Client: The target is the beta-barrel assembly-enhancing protease from Eubacteriales.

Target sequence: MANIFETSIDLLIGMDAIRAEETRYNIHKTANDFLHNGDYQSAEKTYRDALLIYPNKPGMILGLASVLALNDKSEEAIELMEKGLPLSINEKQKSTIRATLCFLYLKCGKIEKAKKLASELPHKRESREVIQPLIVKGIDISEININIKHIVLGI

Starting minibinder sequence: SVERLDREAREALDELLDAPERDGQEVRRGPFAFSLIDDPGAAELVVLARHAVEEFGSRPLSPRSRRLLRRFAELARAAYRASQ

Predicted starting complex, target first:
């Protein structure tokens, strides 16, 4: 038996499973690096290629939708988020999709859809407490884009 | 059980990501992959914990957030070891 070390947790627990999860994580990291460098087209390609492999993983769908939202392809981003939302079983991910989708609806002038969805958001900074005042006091595209960047890029 | 440890690790990750308040501390999520996580099994939690330690360990986090990061890493390792 080969030596077992604390830093060798992968050897104890099966390298195939760890490698598969590392691959998926690295897809997100690669796309994130492209986004932070302003290379939206490479980020988009990264996620479109990933969706050929993982067509029904909500994280890949949301990843592509987020890149498109940052690159002013808001209508396609909406379609992807509407597709991804019912596939998600993670409540935190659902909240992220819903919040982003509300901002996209506002950006595209779909005020009634934004109102309906916002009433279902939890109270958080990037959620109902931020979105509902924007609906009431009027649409500011630059403020919407700032909130989308906060959700997608963490800035 | 593995399921309970998985849930505790996921809860710790969520709490870590919610812990830094914007009003008093710079918040920078690691690679945005944390908000893109589907429903990870034990192996994925180990990968996420490893990358979270690398990303958040190099950033100015509150002492509470650093404790939560360590708790997440410990729970993820325990969940994965229990799954073998």
């Amino acid at each position: 038996m080969a030596n077992i070390f604390e830093t060798s947790i992968d050897l104890l627990i099966g390298m195939d499973a760890i490698r598969a999860e590392e691959t998926r994580y690295n897809i997100h990291k690669t796309a994130n690096d492209f986004l932070h460098n302003g290379d939206y087209q490479s980020a988009e390609k990264t996620y479109r290629d990933a969706l050929l492999i993982y067509p029904n993983k909500p994280g890949m769908i949301l990843g592509l939708a987020s890149v498109l939202a940052l690159n002013d392809k808001s209508e396609e981003a909406i379609e992807l988020m509407e597709k991804g939302l019912p596939l998600s079983i993670n409540e935190k991910q659902k909240s992220t999709i819903r919040a982003t989708l509300c901002f996209l609806y506002l950006k595209c002038g779909k005020i009634e859809k934004a109102k309906k969805l916002a009433s279902e958001l939890p109270h958080k900074r990037e959620s109902r407490e931020v979105i509902q005042p924007l609906i009431v006091k009027g649409i500011d595209i630059s403020e919407i884009n700032i909130n989308i960047k906060h959700i997608v890029l963490g800035i | 059980s593995v399921e309970r440890l998985d849930r505790e690790a996921r809860e710790a990750l969520d709490e870590l990501l919610d812990a830094p308040e914007r009003d008093g501390q710079e918040v920078r999520r690691g690679p945005f992959a944390f908000s893109l996580i589907d429903d990870p099994g034990a192996a994925e939690l180990v990968v996420l914990a490893r990358h979270a330690v690398e990303e958040f360990g190099s950033r100015p986090l509150s002492p509470r957030s650093r404790r939560l990061l360590r708790r997440f890493a410990e729970l993820a390792r325990a969940a994965y070891r229990a799954s073998q």

Consultant: Every structure and binding outcome here is predicted rather than measured.

Client: What happens with P40->G and E44->Q in the binder?

Consultant: P40 sits in a loop with no stable target contact, while E44 in helix 3 lies against the target's like-charged E21. The modelled interaction gets much weaker, and no reliable binding arrangement emerges. Glycine may loosen a loop that proline stiffens, but the two effects cannot be separated.

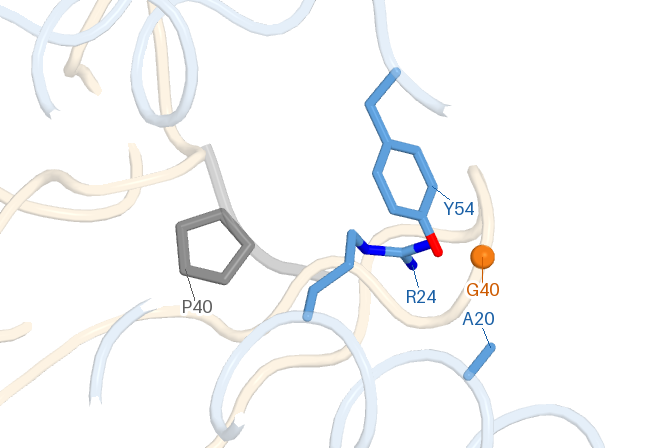
P40->G is overlaid on the earlier pose, with the old residue gray, the new one orange, and target A20, R24 and Y54 blue. Throughout, dashed lines are the polar contacts of just the one model drawn; the discussion ignores those that don't recur across predictions.

Client: And D39->L with L48->Y?

Consultant: Loop residue D39 has no lasting partner, and L48 in helix 3 rests on target Y25. This variant also has a far weaker modelled interaction. Its placement is uncertain; perhaps tyrosine crowds Y25, or the loop needs a polar residue.

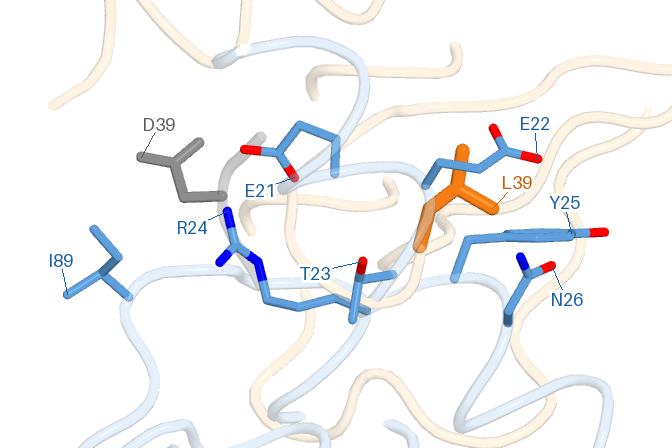
D39->L is overlaid on the earlier pose, with target E21, Y25 and I89.

Client: What about A33->L and E44->W?

Consultant: A33 in helix 2 makes no regular contact, and E44 meets target E21. The modelled interaction weakens sharply, leaving no dependable pose. Removing the like charge is insufficient here, possibly because the added bulk fits poorly.

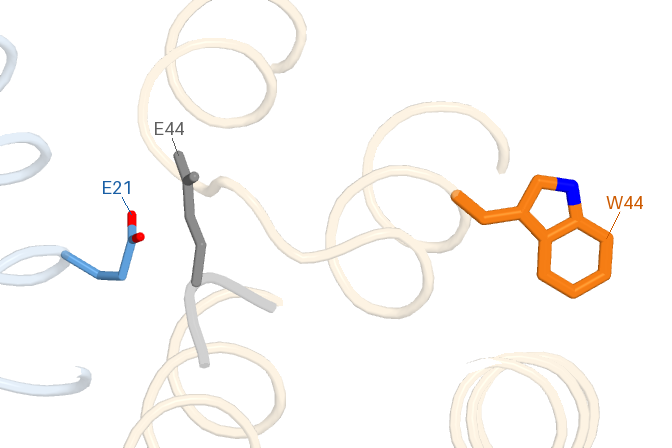
E44->W is superimposed on the earlier pose beside target E21.

Client: How do S35->W and A43->L fare?

Consultant: S35 in helix 2 has no consistent partner, while A43 in helix 3 nestles against target A17 and I18. The modelled interaction is much weaker. There is no trustworthy pose to inspect, though leucine could overfill a space suited to alanine.

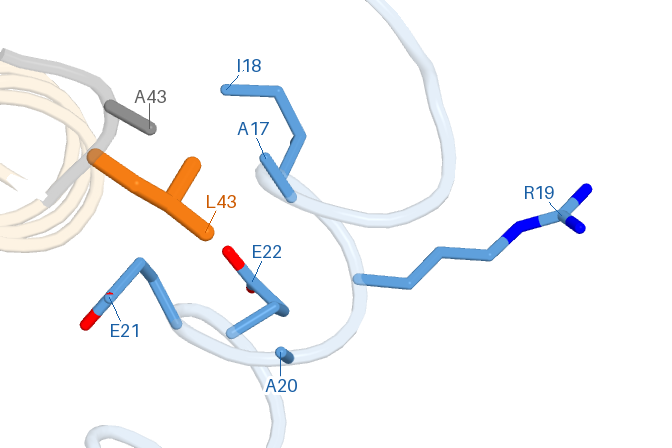
A43->L is superimposed on the earlier pose, with target A17, I18 and E21.

Client: And Y80->F with Q84->R?

Consultant: Y80 in helix 4 leans on target I18, and terminal Q84 has no stable contact. Again the modelled interaction gets far weaker. The binder finds no convincing position, so the lost hydroxyl and the added charge both remain possible causes.

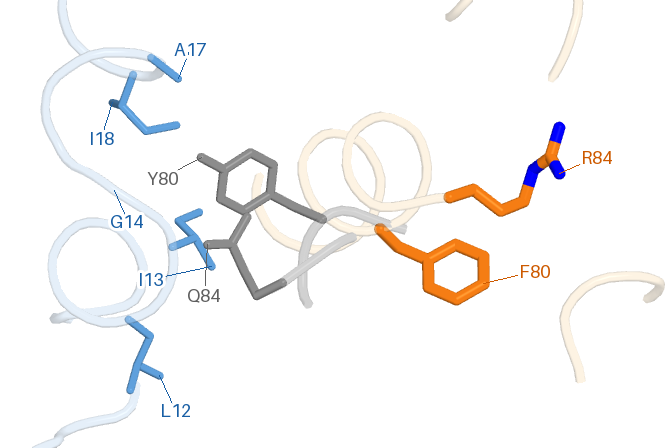
Y80->F and Q84->R are overlaid on the earlier pose, with target G14, A17 and I18.

Client: What do I37->A and E44->Q do?

Consultant: I37 in helix 2 hydrogen-bonds through its backbone to target N90, and E44 lies against target E21. The modelled interaction gets much stronger, and this variant replaces the starting design as the template, the design that further substitutions build on.

The binder shifts, with A37 touching target P58 and forming a backbone-to-backbone hydrogen bond with I89. Q44 still rests on target E21. Binder D14 and L36 gain contacts with target N90, and binder F34 with target G59. Binder D38 loses its bond to target Q93, and binder V47 leaves target Y25.

Glutamine plausibly relieves repulsion, while alanine may let helix 2 settle differently. Neither earns sole credit, since E44->Q also appears in the much poorer variant with P40->G.

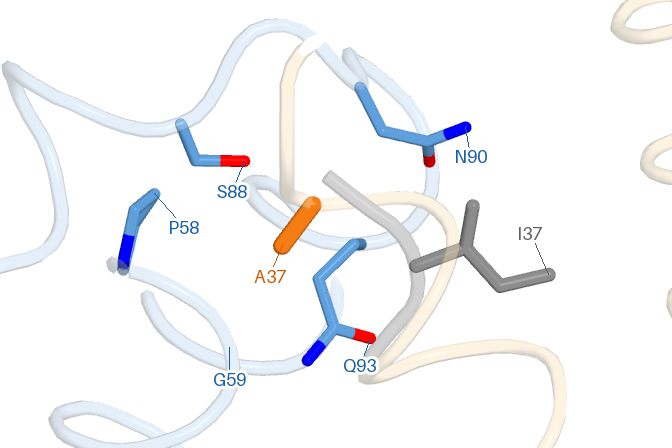
I37->A is shown with target P58, G59, S88, N90 and Q93.

Client: On that template, what about F34->Y and R50->L?

Consultant: F34 in helix 2 sits among target H28, G59, L62 and G63, and R50 in helix 3 forms a salt bridge with target E22. The modelled interaction becomes far weaker, with no reliable pose. Burying a hydroxyl and removing a charge pair could each be costly.

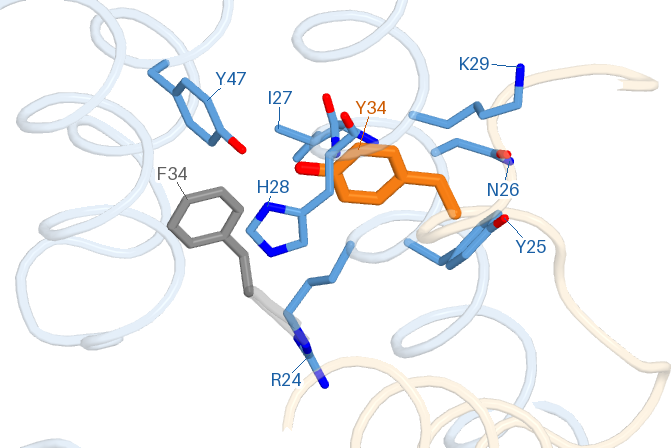
F34->Y is overlaid on the earlier pose, with target Y25, H28 and Y47.

Client: And F34->W with D38->R?

Consultant: F34 occupies that same pocket, while D38 in helix 2 touches target K57 and P58 and hydrogen-bonds to the G59 backbone. The result is a much weaker modelled interaction. In a shifted pose, W34 has no steady partner, although R38 bonds to target H28 and G59. Binder D14 and L36 let go of target N90. Tryptophan may be too large, and arginine may be unwelcome near the target's positive K57.

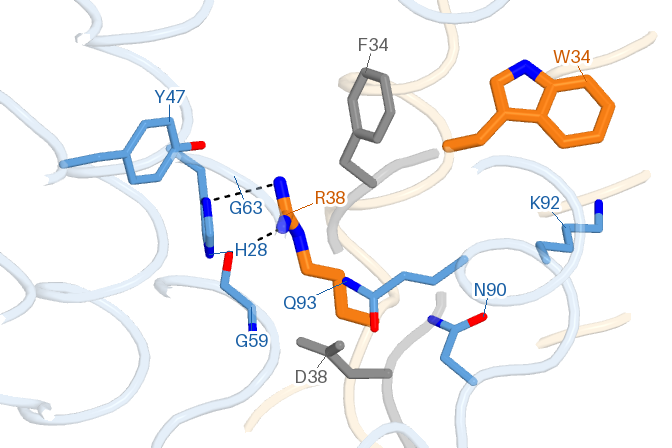
F34->W and D38->R are shown with target H28, G59 and G63, the old binder overlaid on the new pose.

Client: How about F34->Y with L36->F?

Consultant: F34 fills its pocket, and L36, also in helix 2, touches target N90. The modelled interaction gets weaker. Neither new ring holds a contact, and binder D14 loses its bond to N90. Both variants containing Y34 lose ground, suggesting that the pocket disfavors a hydroxyl, though neither isolates it.

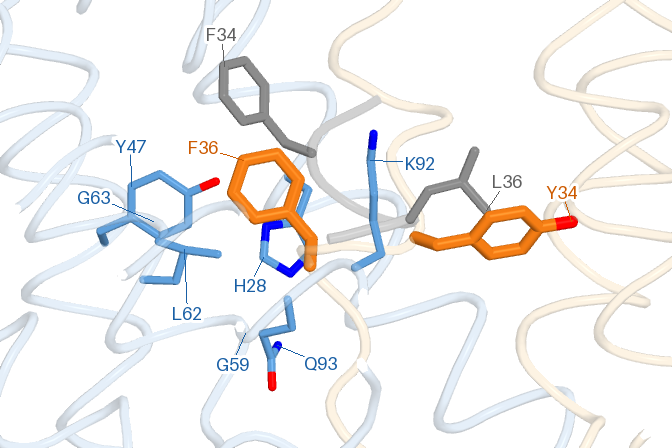
F34->Y and L36->F are shown with target H28, L62 and Q93, the old binder overlaid on the new pose.

Client: What comes of D18->I and G30->E?

Consultant: D18 in helix 1 forms a salt bridge with target K92, near the like-charged E126. G30 in helix 2 grazes target N32. The modelled interaction weakens greatly. The binder moves, its I18 meeting target R125 and its E30 brushing target K92. Binder F32 gains packing, but binder R28 loses its salt bridge to target D33. The lost charge pairs may outweigh the new packing.

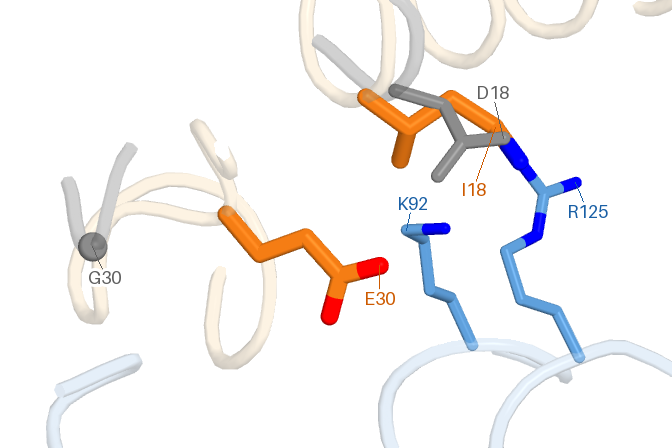
D18->I and G30->E are shown with target K92 and R125, the old binder overlaid on the new pose.

Client: And F34->W with L48->Y?

Consultant: F34 lies in the pocket by target H28 and G59, and L48 rests on target Y25. This pair makes the modelled interaction much weaker. W34 now reaches target G63, S66 and V152, while Y48 has no stable contact. The larger rings seem unable to reproduce the original fit.

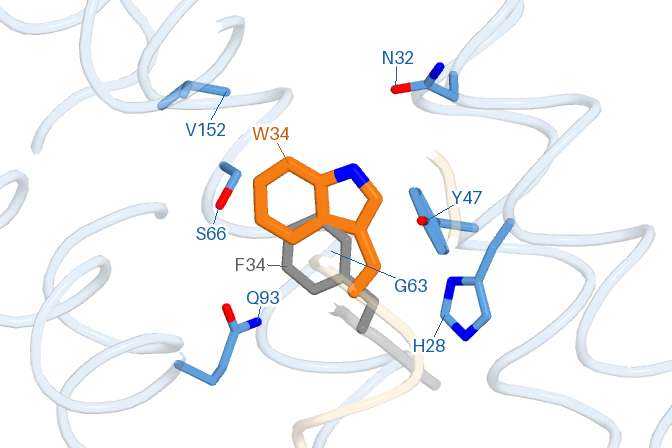
F34->W is shown with target H28, G63, S66 and V152.

Client: What about G30->L and A37->E?

Consultant: G30 skims target N32, and A37 touches target P58 and bonds to the I89 backbone. The modelled interaction is weaker. After a shift, L30 only brushes target N32 and V152, while E37 meets target P58, G59 and Q93 and hydrogen-bonds to S88. These contacts do not readily explain the decline.

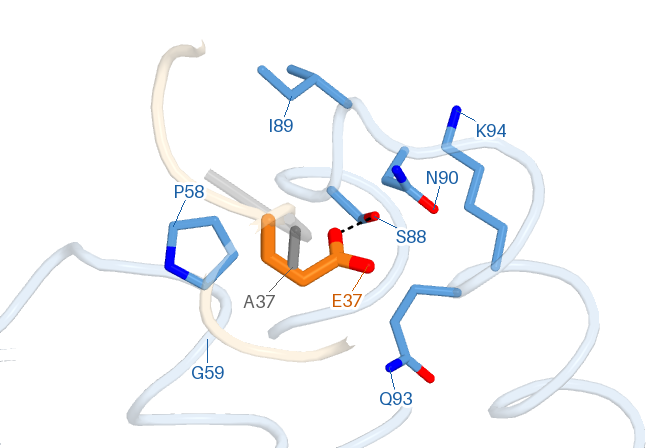
A37->E is shown with target P58, G59, S88 and Q93.

Client: How do F32->I and F34->I compare?

Consultant: F32 in helix 2 lies against target Y25, and F34 holds the pocket. A far weaker modelled interaction follows. The binder adopts a different pose, with I32 lacking a regular partner and I34 just grazing target H28 and Q93. Hydrophobicity alone appears insufficient; flat rings may fit where branched side chains cannot.

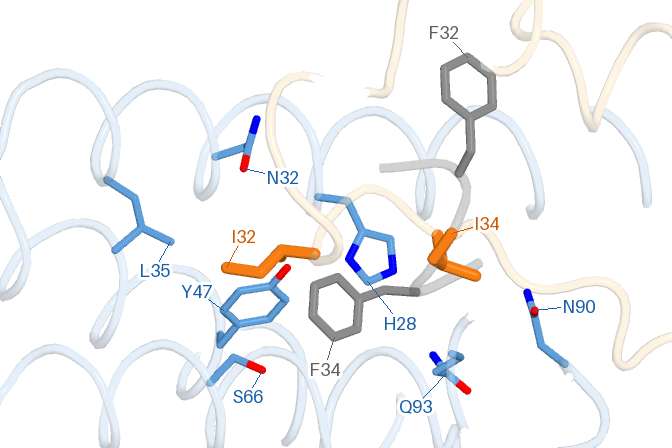
F32->I and F34->I are shown with target H28, N32 and Q93.

Client: And D6->I with E11->D?

Consultant: D6 and E11 sit in helix 1, neither in steady contact with the target. The modelled interaction gets stronger, and this variant becomes the template. I6 and D11 make no lasting contact either. Elsewhere, binder D14 gains a hydrogen bond to target Q93, and binder F34 adds target N32 and S66. Binder L36, A37 and P40 lose contacts with the target's I89 and N90 loop. The benefit is presumably indirect, and its cause is unclear.

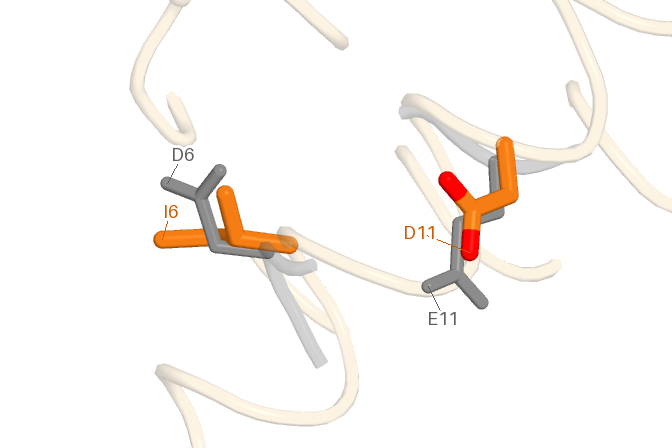
D6->I and E11->D are shown with no target residue near enough to draw.

Client: What happens with A33->N and A37->T?

Consultant: A33 now brushes target Q93, and the backbone of A37 bonds to target S88. The modelled interaction turns much weaker. The binder sits differently, with N33 bonding to the backbone of target I151, and the T37 backbone to target N90 and Q93. Both replacements favor helices less than alanine does, which may disturb helix 2.

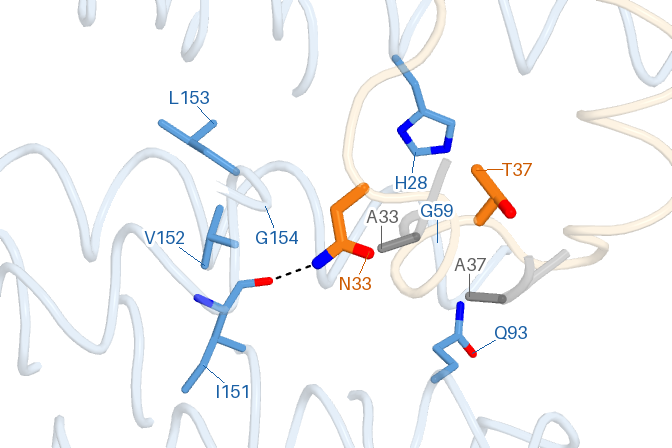
A33->N and A37->T are shown with target G59, Q93 and I151.

Client: And F32->V with Q44->N?

Consultant: F32 rests on target Y25, and Q44 on target E21. Here the modelled interaction gets far weaker. V32 scarcely reaches Y25, while N44 keeps its contact with E21. Despite gains elsewhere, binder D14, F34 and A37 lose target Q93, S66 and S88, respectively. Both variants that remove the F32 ring fare poorly, suggesting that it matters, although each carries another substitution.

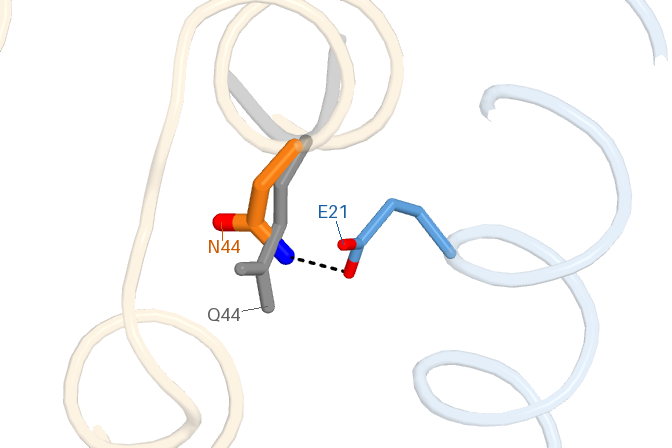
Q44->N is shown beside target E21.

Client: Which design comes out best overall?

Consultant: The template carrying D6->I, E11->D, I37->A and E44->Q. Its modelled interaction is much stronger than the starting design's, and its interface is predicted with confidence.

Final sequence: SVERLIREARDALDELLDAPERDGQEVRRGPFAFSLADDPGAAQLVVLARHAVEEFGSRPLSPRSRRLLRRFAELARAAYRASQ

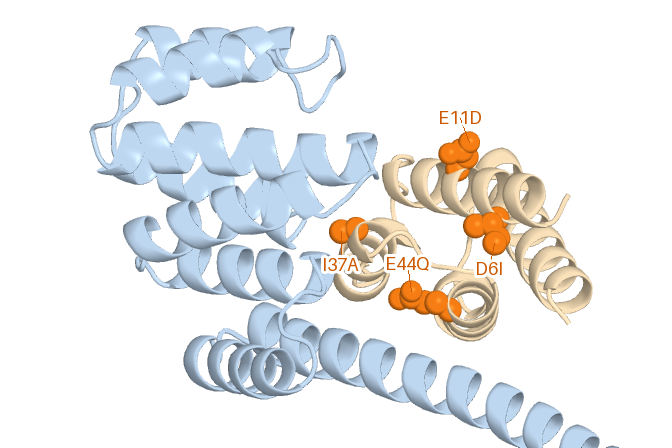
The final complex shows the target in pale blue and the binder in pale orange, with side chains changed from the start as orange spheres.

Client: What does this target want from a binder?

Consultant: The predictions favor phenylalanine at binder position 34, in the pocket formed by target H28, N32, G59, L62, G63 and S66. Binder P31, F32, L48 and H51 gather around target Y25, while binder V47 and Y80 supply nonpolar packing on target I18.

Around that core, they favor complementary charges: binder D18, R28 and R50 pair with target R125, D33 and E22, respectively. Binder aspartates D14, D38 and D39 add hydrogen bonds. Small alanine at 37 together with neutral glutamine at 44 suits the surfaces near target S88 and E21.

They disfavor variants that replace the rings at 32 or 34, enlarge 33, 37, 43 or 48, or remove salt bridges. Because the substitutions come in pairs, each preference at a single position remains an inference.